# Binding the helical face of HspR

The site on HspR, a bacterial heat shock regulator of the MerR family, poses a problem of mixed chemistry. Leucine, isoleucine, valine and methionine side chains form a long hydrophobic stripe on a helical surface, bordered by acidic and basic residues. A binder has to cover the stripe while accommodating those charges.

Target sequence: MTMKNRDKKQPLYQISAVAKMLGVHPQTLRLYEREGLIKPARSEGNTRLYSDEDIERLRTIISLTRDLGVNLAGVEIILRMKEQIEELQAEVEKLTELLRRYMEIEVRRMQQPGLVKVPVSKLVKIEIVEEGKEE

Starting design, a 93-residue minibinder: HEEESSSSSSLRAPRRRIIRRLRRAVERLRIKESALLEALRLSSSSDDGGGGRRSRRRERARKLRQYQRYLRRQPRQLSRKVDRVISSLDSSS

Structure prediction before any mutation:
Amino acid sequence: MTMKNRDKKQPLYQISAVAKMLGVHPQTLRLYEREGLIKPARSEGNTRLYSDEDIERLRTIISLTRDLGVNLAGVEIILRMKEQIEELQAEVEKLTELLRRYMEIEVRRMQQPGLVKVPVSKLVKIEIVEEGKEE
Amino acid sequence: HEEESSSSSSLRAPRRRIIRRLRRAVERLRIKESALLEALRLSSSSDDGGGGRRSRRRERARKLRQYQRYLRRQPRQLSRKVDRVISSLDSSS
Repeated sequence: MTMKNRDKKQPLYQISAVAKMLGVHPQTLRLYEREGLIKPARSEGNTRLYSDEDIERLRTIISLTRDLGVNLAGVEIILRMKEQIEELQAEVEKLTELLRRYMEIEVRRMQQPGLVKVPVSKLVKIEIVEEGKEE
Repeated sequence: HEEESSSSSSLRAPRRRIIRRLRRAVERLRIKESALLEALRLSSSSDDGGGGRRSRRRERARKLRQYQRYLRRQPRQLSRKVDRVISSLDSSS
């Protein structure tokens, strides 16, 4: 059987396979769905199909409940906050890298003032690309 | 003076906007981290459940602390990098 490269969002796995992969009973996965913690896609035959992204989310839910003793109401809140933190971390990383580039250019100007010229439009273009669409 | 300001303004305005956004993002990150850590403490700390053994309760508390340290590490590493970068701008003048 040849494995294809697949989108992490592509629904691929039935509940029995997912339960086996994660070491839980299928009813545990049904409980998580009833509580709104996971929303698997449905096939044309109305069978639940889980994506790789869904499996990653389920691993987190299982870790929070089994390993840390977090109740199900807390899991939803924690997952949402975790996502917001990850978005902010990525924003901080991008902005920090932009700032390092400004510093790197400024240092080169001080060391070689006549040889290093960076047009202001290029620096502004980098900033705009980070906030919007630009080639 | 104005000519000098004009030259400084060309590079200062984009840099100031980036620093402003960066400080805002760091502050929001710190607030969210604190909220997450408190939510973890509240959601997992029915510590007198009575049905669990002392060793299992201690193990979950240890795992919770380990997970909290993991969650703090990444934002704190980023925050320290941000502080160093911003501080470098002041000392390079």

All structures and binding outcomes here come from computational prediction, with none measured experimentally.

The binder's first helix runs along the stripe, from the target's Tyr102 to its Ile78. The second lies alongside, reaching the target's Leu68 at one end and Met103 at the other. Substitutions are always in the binder, and target residues are identified as such. Each trial is compared with the baseline, the best design up to that point.

## Trial 1: Pro14 to Gly, Pro75 to Phe

The pair is predicted to strengthen binding and becomes the baseline. Gly14, like the proline, only grazes the target's Tyr102, while Phe75 loses a faint contact with the target's Gln89. Arg15 now rests against the target's Tyr102, although Lys81 approaches the like charge of its Arg100.

These contacts explain little. Both prolines sit in helices, where they cannot donate a backbone hydrogen bond, so removing them may relieve strain.

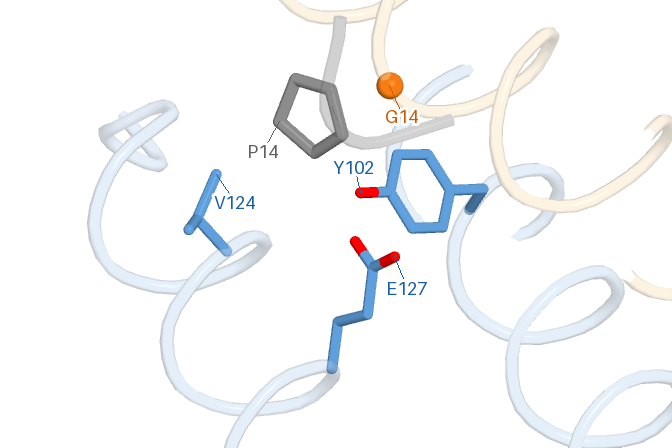
Pro14 to Gly near the target's Tyr102, Val124 and Glu127, with the old side chain gray, the new one orange and target residues blue. Each close-up shows one of several predicted models, with close polar atoms joined by dashes; the text follows the consensus of the predictions, so the two can differ.

## Trial 2: Ser8 to Arg, Leu22 to Val, Glu33 to Pro, Leu36 to Ile

Predicted affinity decreases sharply, and no reliable complex emerges. In the baseline, Leu22 covers the target's Val92 and Leu95, and Leu36 covers its Ile78, Met81 and Ile85. Beta-branched replacements may fit these patches poorly. However, Pro33 could also break the helix, and Arg8 replaces a hydrogen bond partner of the target's Arg109 with a like charge.

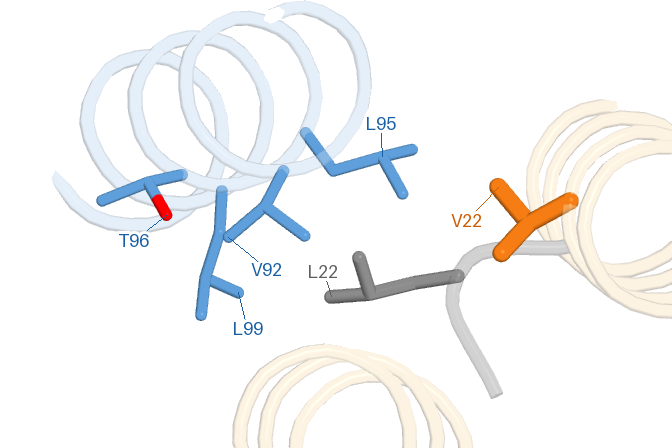
Leu22 to Val beside the target's Val92, Leu95, Thr96 and Leu99.

## Trial 3: Leu22 to Lys, Arg28 to Asn, Glu33 to Ala, Leu36 to Glu

This set is strongly disfavored by the calculation, which cannot place the binder with confidence. Both leucines give way to charged groups facing the hydrophobic stripe, where shedding water would be costly. That is a plausible cause, though Asn28 also shortens a side chain that lay against the target's Leu88.

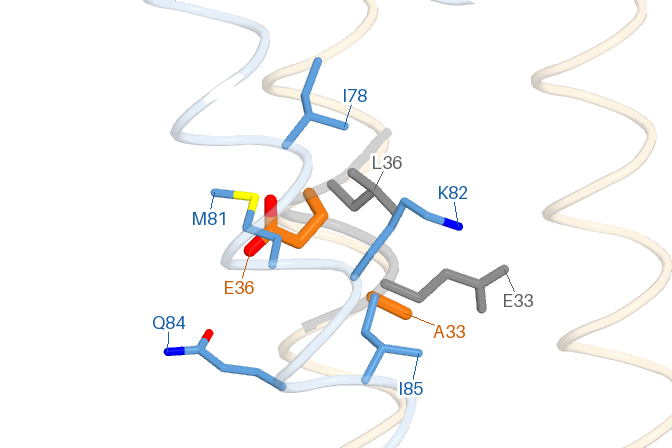
Leu36 to Glu and Glu33 to Ala, overlaid on the earlier pose near the target's Ile78, Met81 and Ile85.

## Trial 4: Ala25 to Leu, Ser88 to Ala

Predicted affinity is essentially unchanged, so the baseline stands. Leu25 firms up the alanine's light contacts with the target's Glu91 and Val92. Ala88, like serine, just brushes the target's Met103, and Arg15 loses contact with its Tyr102. Position 25 seems to have room for bulk without needing it.

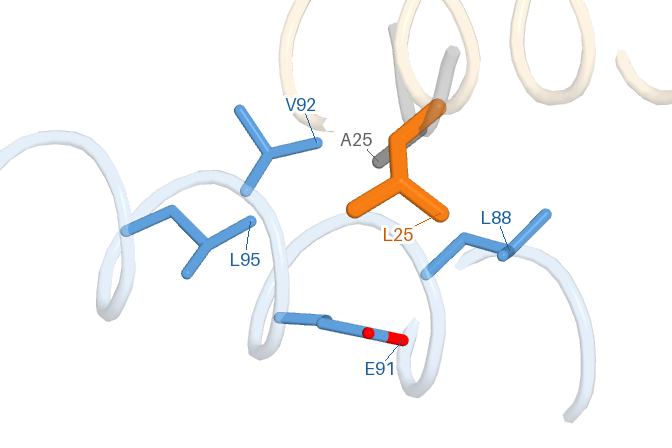
Ala25 to Leu among the target's Leu88, Glu91, Val92 and Leu95.

## Trial 5: Ile19 to Gln, Leu29 to Tyr, Leu64 to Ala, Tyr67 to Arg

The variant is predicted to bind much worse. Gln19 still meets the target's Leu99, but brings a polar amide to it. Tyr29 keeps the target's Ile85 and Leu88 while losing Gln89. Ala64 no longer reaches the target's Leu68, and Lys63 loses its salt bridge to the target's Asp67. Arg67 gains a hydrogen bond to the target's Leu68 backbone, apparently too little to offset poorer hydrophobic matching.

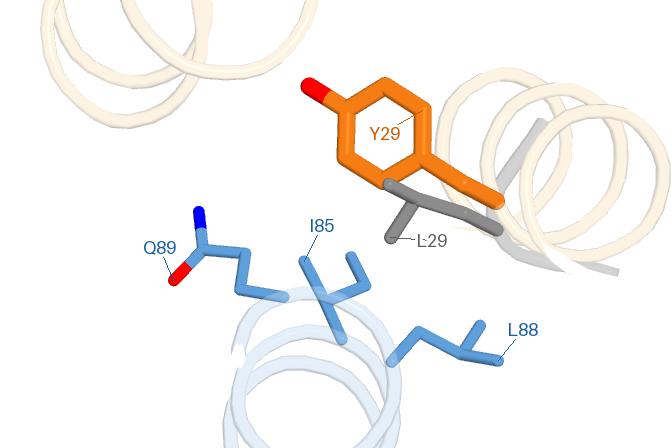
Leu29 to Tyr against the target's Ile85, Leu88 and Gln89.

## Trial 6: Ile18 to Thr, Asp47 to Ala, Lys81 to Thr, Val85 to Ala

The calculation shows no clear preference, and the baseline is kept. In a shifted pose, Thr18 holds the target's Leu98 and Leu99 and trades Tyr102 for Leu95. Thr81 gives up both a salt bridge to the target's Glu93 and a repulsion from its Arg100, which may cancel. Ala85 drops valine's contacts with the target's Thr96, Leu99 and Arg100, suggesting they are dispensable. Loop position 47 stays off the interface.

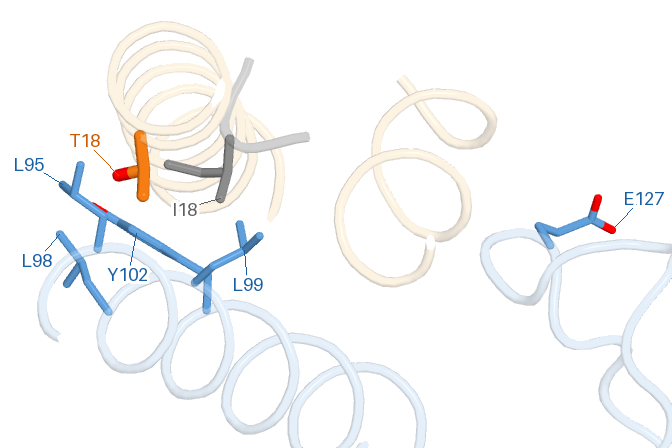
Ile18 to Thr near the target's Leu95, Leu98, Leu99 and Tyr102.

## Trial 7: Leu11 to Ser, Leu22 to Phe, Arg28 to Glu, Lys32 to Ile

Together these are computed to be highly unfavorable, leaving the binding mode unresolved. Phe22 preserves hydrophobicity, but its ring may be too bulky against the target's Val92 and Leu95. The other substitutions alter contacts with the target's Tyr102, Leu88, Gln84 and Ile85, so the cause remains open.

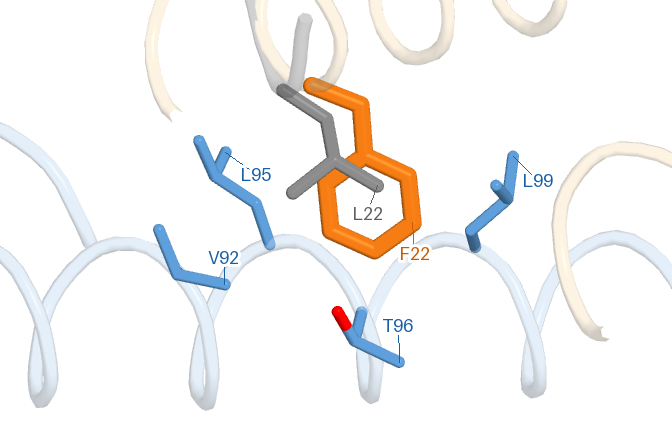
Leu22 to Phe, overlaid on the earlier pose beside the target's Val92, Leu95, Thr96 and Leu99.

## Trial 8: Ala25 to Met, Lys81 to Arg

The pair is predicted to bind about as well as the baseline and is not adopted. Met25 lies against the target's Leu88, Glu91 and Val92, which alanine hardly reaches. Arg81 loses the salt bridge to the target's Glu93 but stays near its Arg100. Filling position 25 again brings no net gain, though the lost bridge could mask one.

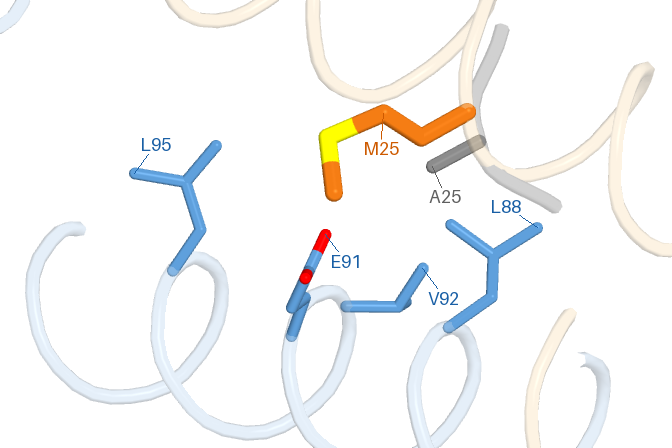
Ala25 to Met among the target's Leu88, Glu91, Val92 and Leu95.

## Trial 9: Arg12 to Phe, Leu22 to Arg

These substitutions are predicted to weaken binding severely, with no dependable docked structure. Arg12 has no lasting target contact to lose, which points toward position 22. A charged guanidinium group is probably a poor replacement for leucine against the target's Val92 and Leu95.

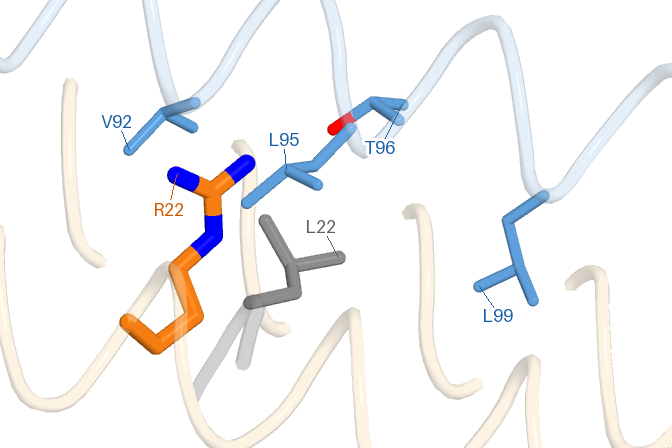
Leu22 to Arg, overlaid on the earlier pose beside the target's Val92, Leu95, Thr96 and Leu99.

## Trial 10: Gly14 to Pro, Arg60 to Leu

Predicted affinity falls steeply, and the binder's placement becomes uncertain. Pro14 restores a proline to the first helix, while Leu60 replaces an arginine lying against the target's Leu68 and Gly69. The starting design docks with Pro14, so the proline alone is an incomplete explanation, and the contacts do not settle the matter.

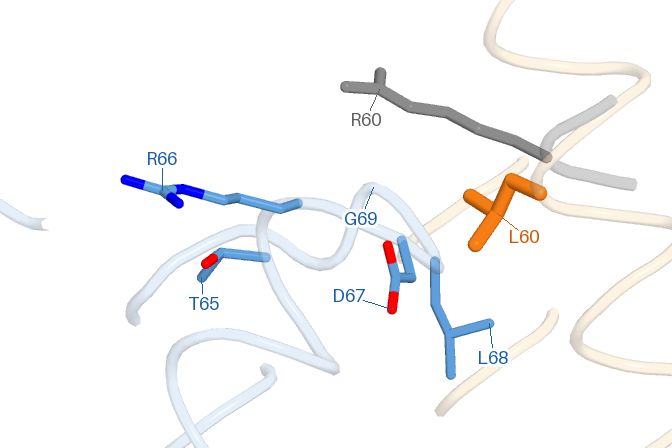
Arg60 to Leu, overlaid on the earlier pose near the target's Asp67, Leu68 and Gly69.

## Trial 11: Arg60 to Val, Tyr67 to Trp

This combination is computed to be neutral, and the baseline stays. Val60 only skims the target's Asp67 and Leu68. Trp67 leaves the target's Leu68 for its Thr60, Leu64 and Lys82, while Ser45 gains a backbone hydrogen bond to that Leu68. Arg60 is therefore replaceable in this setting, perhaps because the new contacts compensate.

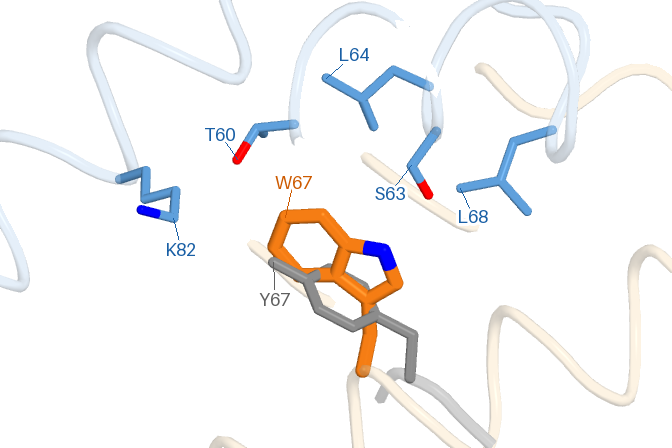
Tyr67 to Trp near the target's Thr60, Leu64, Leu68 and Lys82.

## Trial 12: Leu22 to Tyr, Arg28 to Tyr, Ala39 to Gln, Ser44 to Tyr

The calculation heavily disfavors this variant and finds no convincing pose. Tyr22 brings a ring and a hydroxyl to the patch that leucine covers. Larger residues also replace Ala39, which meets the target's Met81, and Ser44, which hydrogen bonds to its Leu68 backbone. Crowding at any of these positions could be responsible.

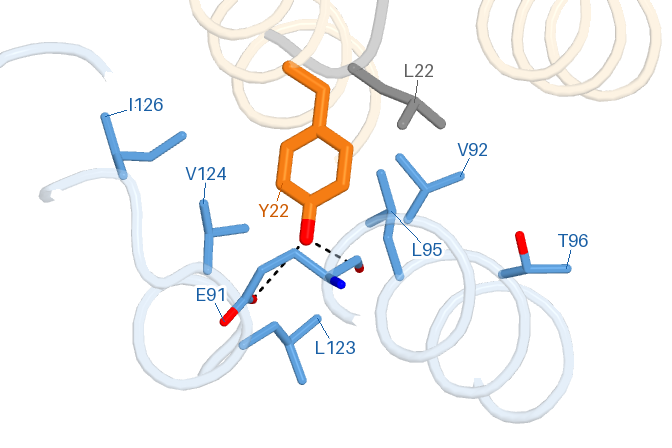
Leu22 to Tyr near the target's Val92, Leu95, Val124 and Ile126.

## Trial 13: Leu11 to Val, Arg12 to Tyr, Leu29 to Phe, Lys81 to Asn

A large decrease in predicted affinity follows, along with a shifted pose. Phe29 retains leucine's partners, the target's Ile85, Leu88 and Gln89, and Tyr12 adds a hydrogen bond to its Glu106. Val11 and Arg15 draw back from the target's Tyr102, and Asn81 loses the bridge to its Glu93. Both aromatics tried at position 29 accompany large losses, hinting that a ring fits poorly there.

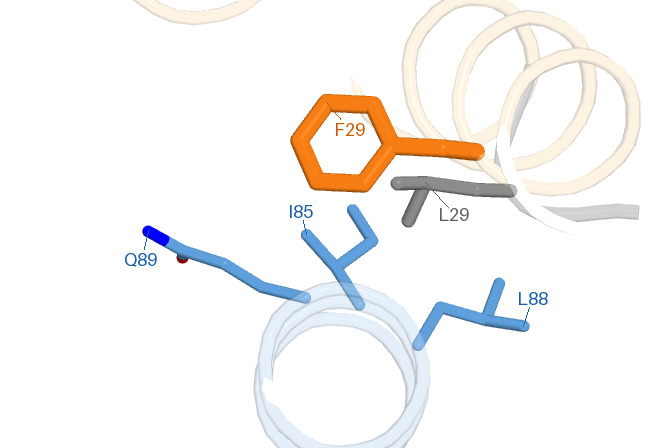
Leu29 to Phe against the target's Ile85, Leu88 and Gln89.

## Trial 14: Leu11 to Phe, Leu36 to Val

This variant is predicted to bind worse. Phe11 extends from the target's Tyr102 to its Ile105, Glu106 and Val120. The shorter Val36 keeps the target's Met81 and Ile85 but misses Ile78, and Ala39 loses that Met81. Extra contact at one end of the helix seems unable to repay thinner coverage at the other.

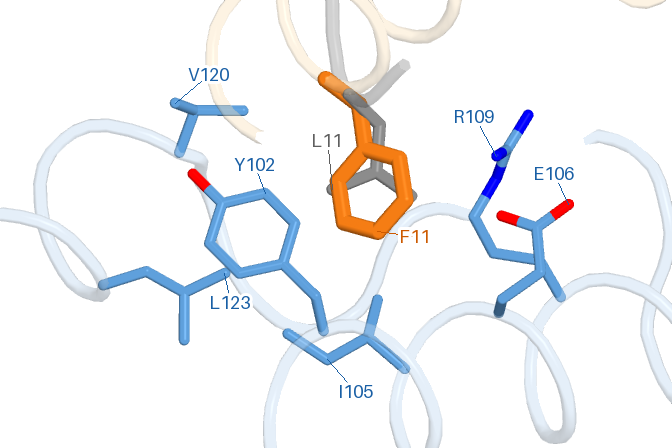
Leu11 to Phe near the target's Tyr102, Ile105, Glu106 and Val120.

## Trial 15: Arg17 to Lys, Ile18 to Met, Lys32 to Asn, Tyr67 to Phe

Binding is predicted to weaken greatly, and no trustworthy complex results. In the baseline, Arg17 pairs with the target's Glu127, Ile18 covers its Leu98, Leu99 and Tyr102, and Tyr67 meets its Leu68. Their replacements are fairly conservative, whereas Asn32 may be too short to lie across the target's Gln84 and Ile85 as lysine does. No single cause can be assigned.

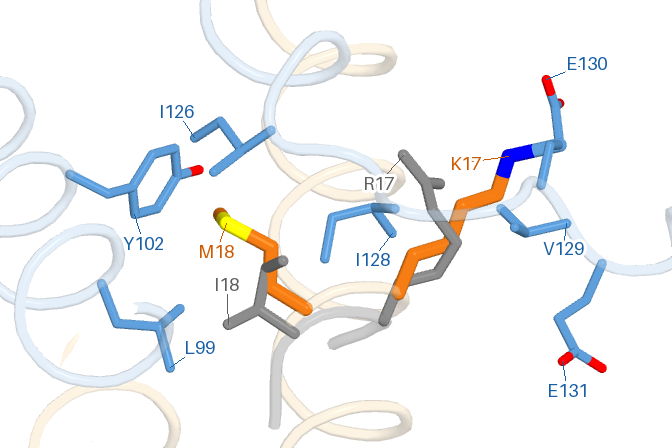
Ile18 to Met and Arg17 to Lys near the target's Leu99, Tyr102, Ile126 and Ile128.

## Trial 16: Val85 to Ile, Leu89 to Met

Predicted affinity holds level, leaving the baseline in place. Ile85 touches the target's Thr96, Leu99 and Arg100 more lightly than valine does, and Met89 keeps leucine's contacts with its Leu99 and Met103. This end of the second helix appears tolerant of similar hydrophobic residues.

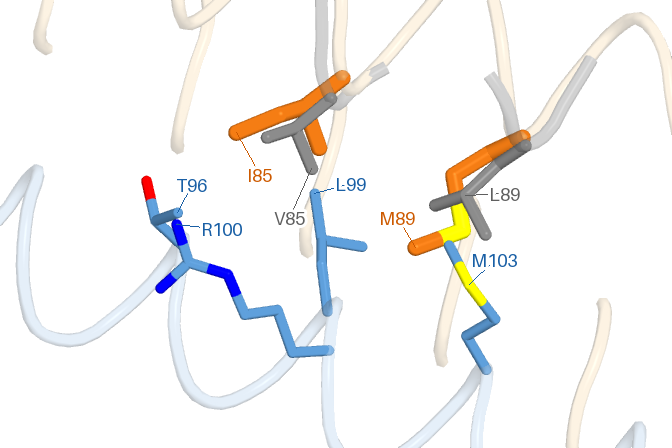
Val85 to Ile and Leu89 to Met beside the target's Thr96, Leu99, Arg100 and Met103.

## Trial 17: Arg21 to Asp, Arg28 to Tyr, Ser46 to Met, Leu78 to Ile

The set is neither favored nor disfavored by the calculation and is not carried forward. Asp21 largely withdraws from the target's Leu95, Tyr28 maintains contact with its Leu88, and Met46 stays clear. The binder's Ile78 adds the target's Gln89 to the existing Val92 contact. Tolerance of Tyr28 here makes it a less likely cause of the loss in trial 12.

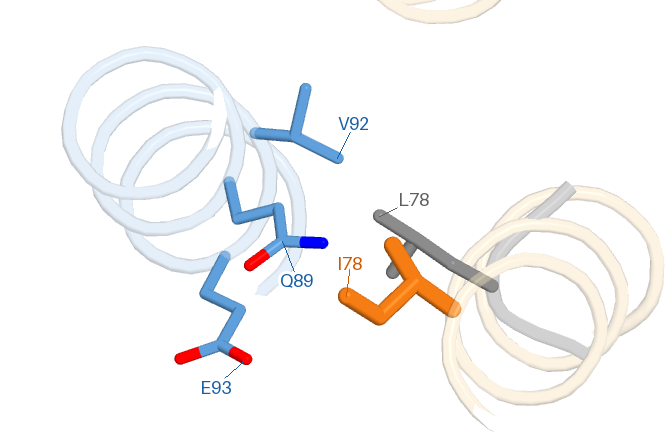
Leu78 to Ile beside the target's Gln89, Val92 and Glu93.

## Trial 18: Glu3 to Leu, Leu11 to Asp, Leu40 to Ile, Leu78 to Phe

Predicted affinity increases, and all four substitutions enter the baseline. As the pose shifts, Asp11 exchanges leucine's contact with the target's Tyr102 for a salt bridge to its Arg109. Phe78 spreads across the target's Gln89, Val92 and Glu93, and Ile40 keeps the contact with the target's Ile78. Leu3 stays off the interface, and Lys81 escapes the target's Arg100. Better charge pairing and broader coverage are plausible contributors, but neither is isolated.

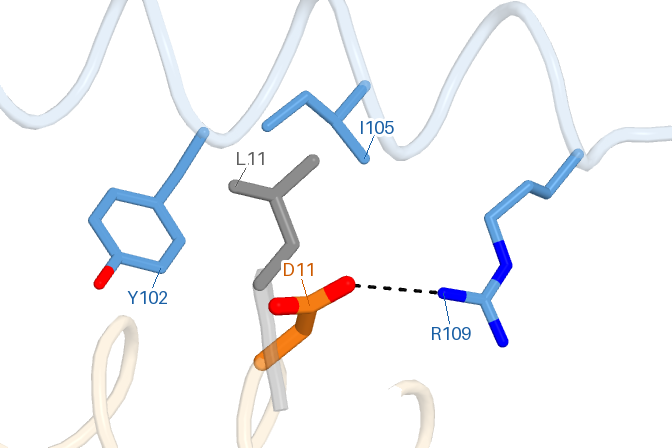
Leu11 to Asp near the target's Tyr102, Ile105 and Arg109, with the old binder overlaid on the new pose.

## Trial 19: Leu22 to Val, Leu37 to Pro, Ile40 to Leu, Leu64 to Ser

The result is computed to be very unfavorable, so the baseline is retained. The pose moves, and Val22 keeps the target's Leu95 but loses Val92 and Val124. Contacts from Ala25, Lys32 and Leu36 also drop away, while positions 40 and 64 keep theirs. Valine probably lacks the necessary reach, though Pro37 may distort the helix without touching the target.

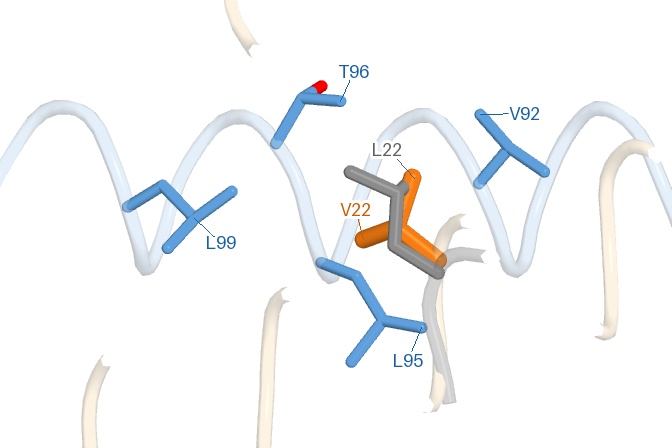
Leu22 to Val near the target's Val92, Leu95, Thr96 and Leu99, with the old binder overlaid on the new pose.

## The final design

The best design comes from trial 18 and carries Leu3, Asp11, Gly14, Ile40, Phe75 and Phe78. It is predicted to bind far better than the start, with a confidently modelled interface.

Final sequence: HELESSSSSSDRAGRRRIIRRLRRAVERLRIKESALLEAIRLSSSSDDGGGGRRSRRRERARKLRQYQRYLRRQFRQFSRKVDRVISSLDSSS

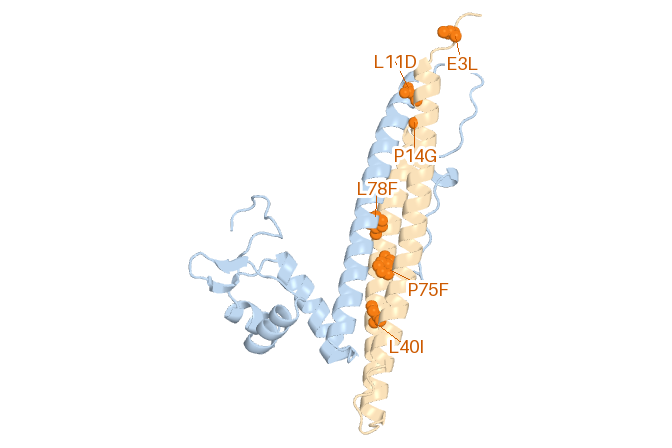
The final complex, with the target pale blue, the binder pale orange and side chains that differ from the start shown as orange spheres.

## What the target asks of a binder

The predictions favor an aliphatic ridge on the first helix. Leu22 covers the target's Val92, Leu95 and Val124, Leu29 its Ile85 and Leu88, and Leu36 its Ile78, Met81 and Ile85. Every variant replacing one of these leucines is predicted to bind worse, although each includes other substitutions. Ile18 and Ile19 continue the ridge over the target's Leu99. From the second helix, Phe78 covers the target's Val92, while Ile86, Leu89 and Asp90 engage the target's segment around Val120.

At the margins, the favored design pairs charges: Asp11 with the target's Arg109, Arg15 with its Glu106, Arg28 with its Glu91, Lys63 with its Asp67, and Lys81 with its Glu93. Not every pair appears essential, and positions 25, 28, 81 and 85 tolerate some variation. A long side chain at 32 and small ones at 39 and 44 seem prudent to keep.

The calculations argue against prolines in the first helix, and against charged, aromatic or beta-branched replacements for the three central leucines, especially Leu22.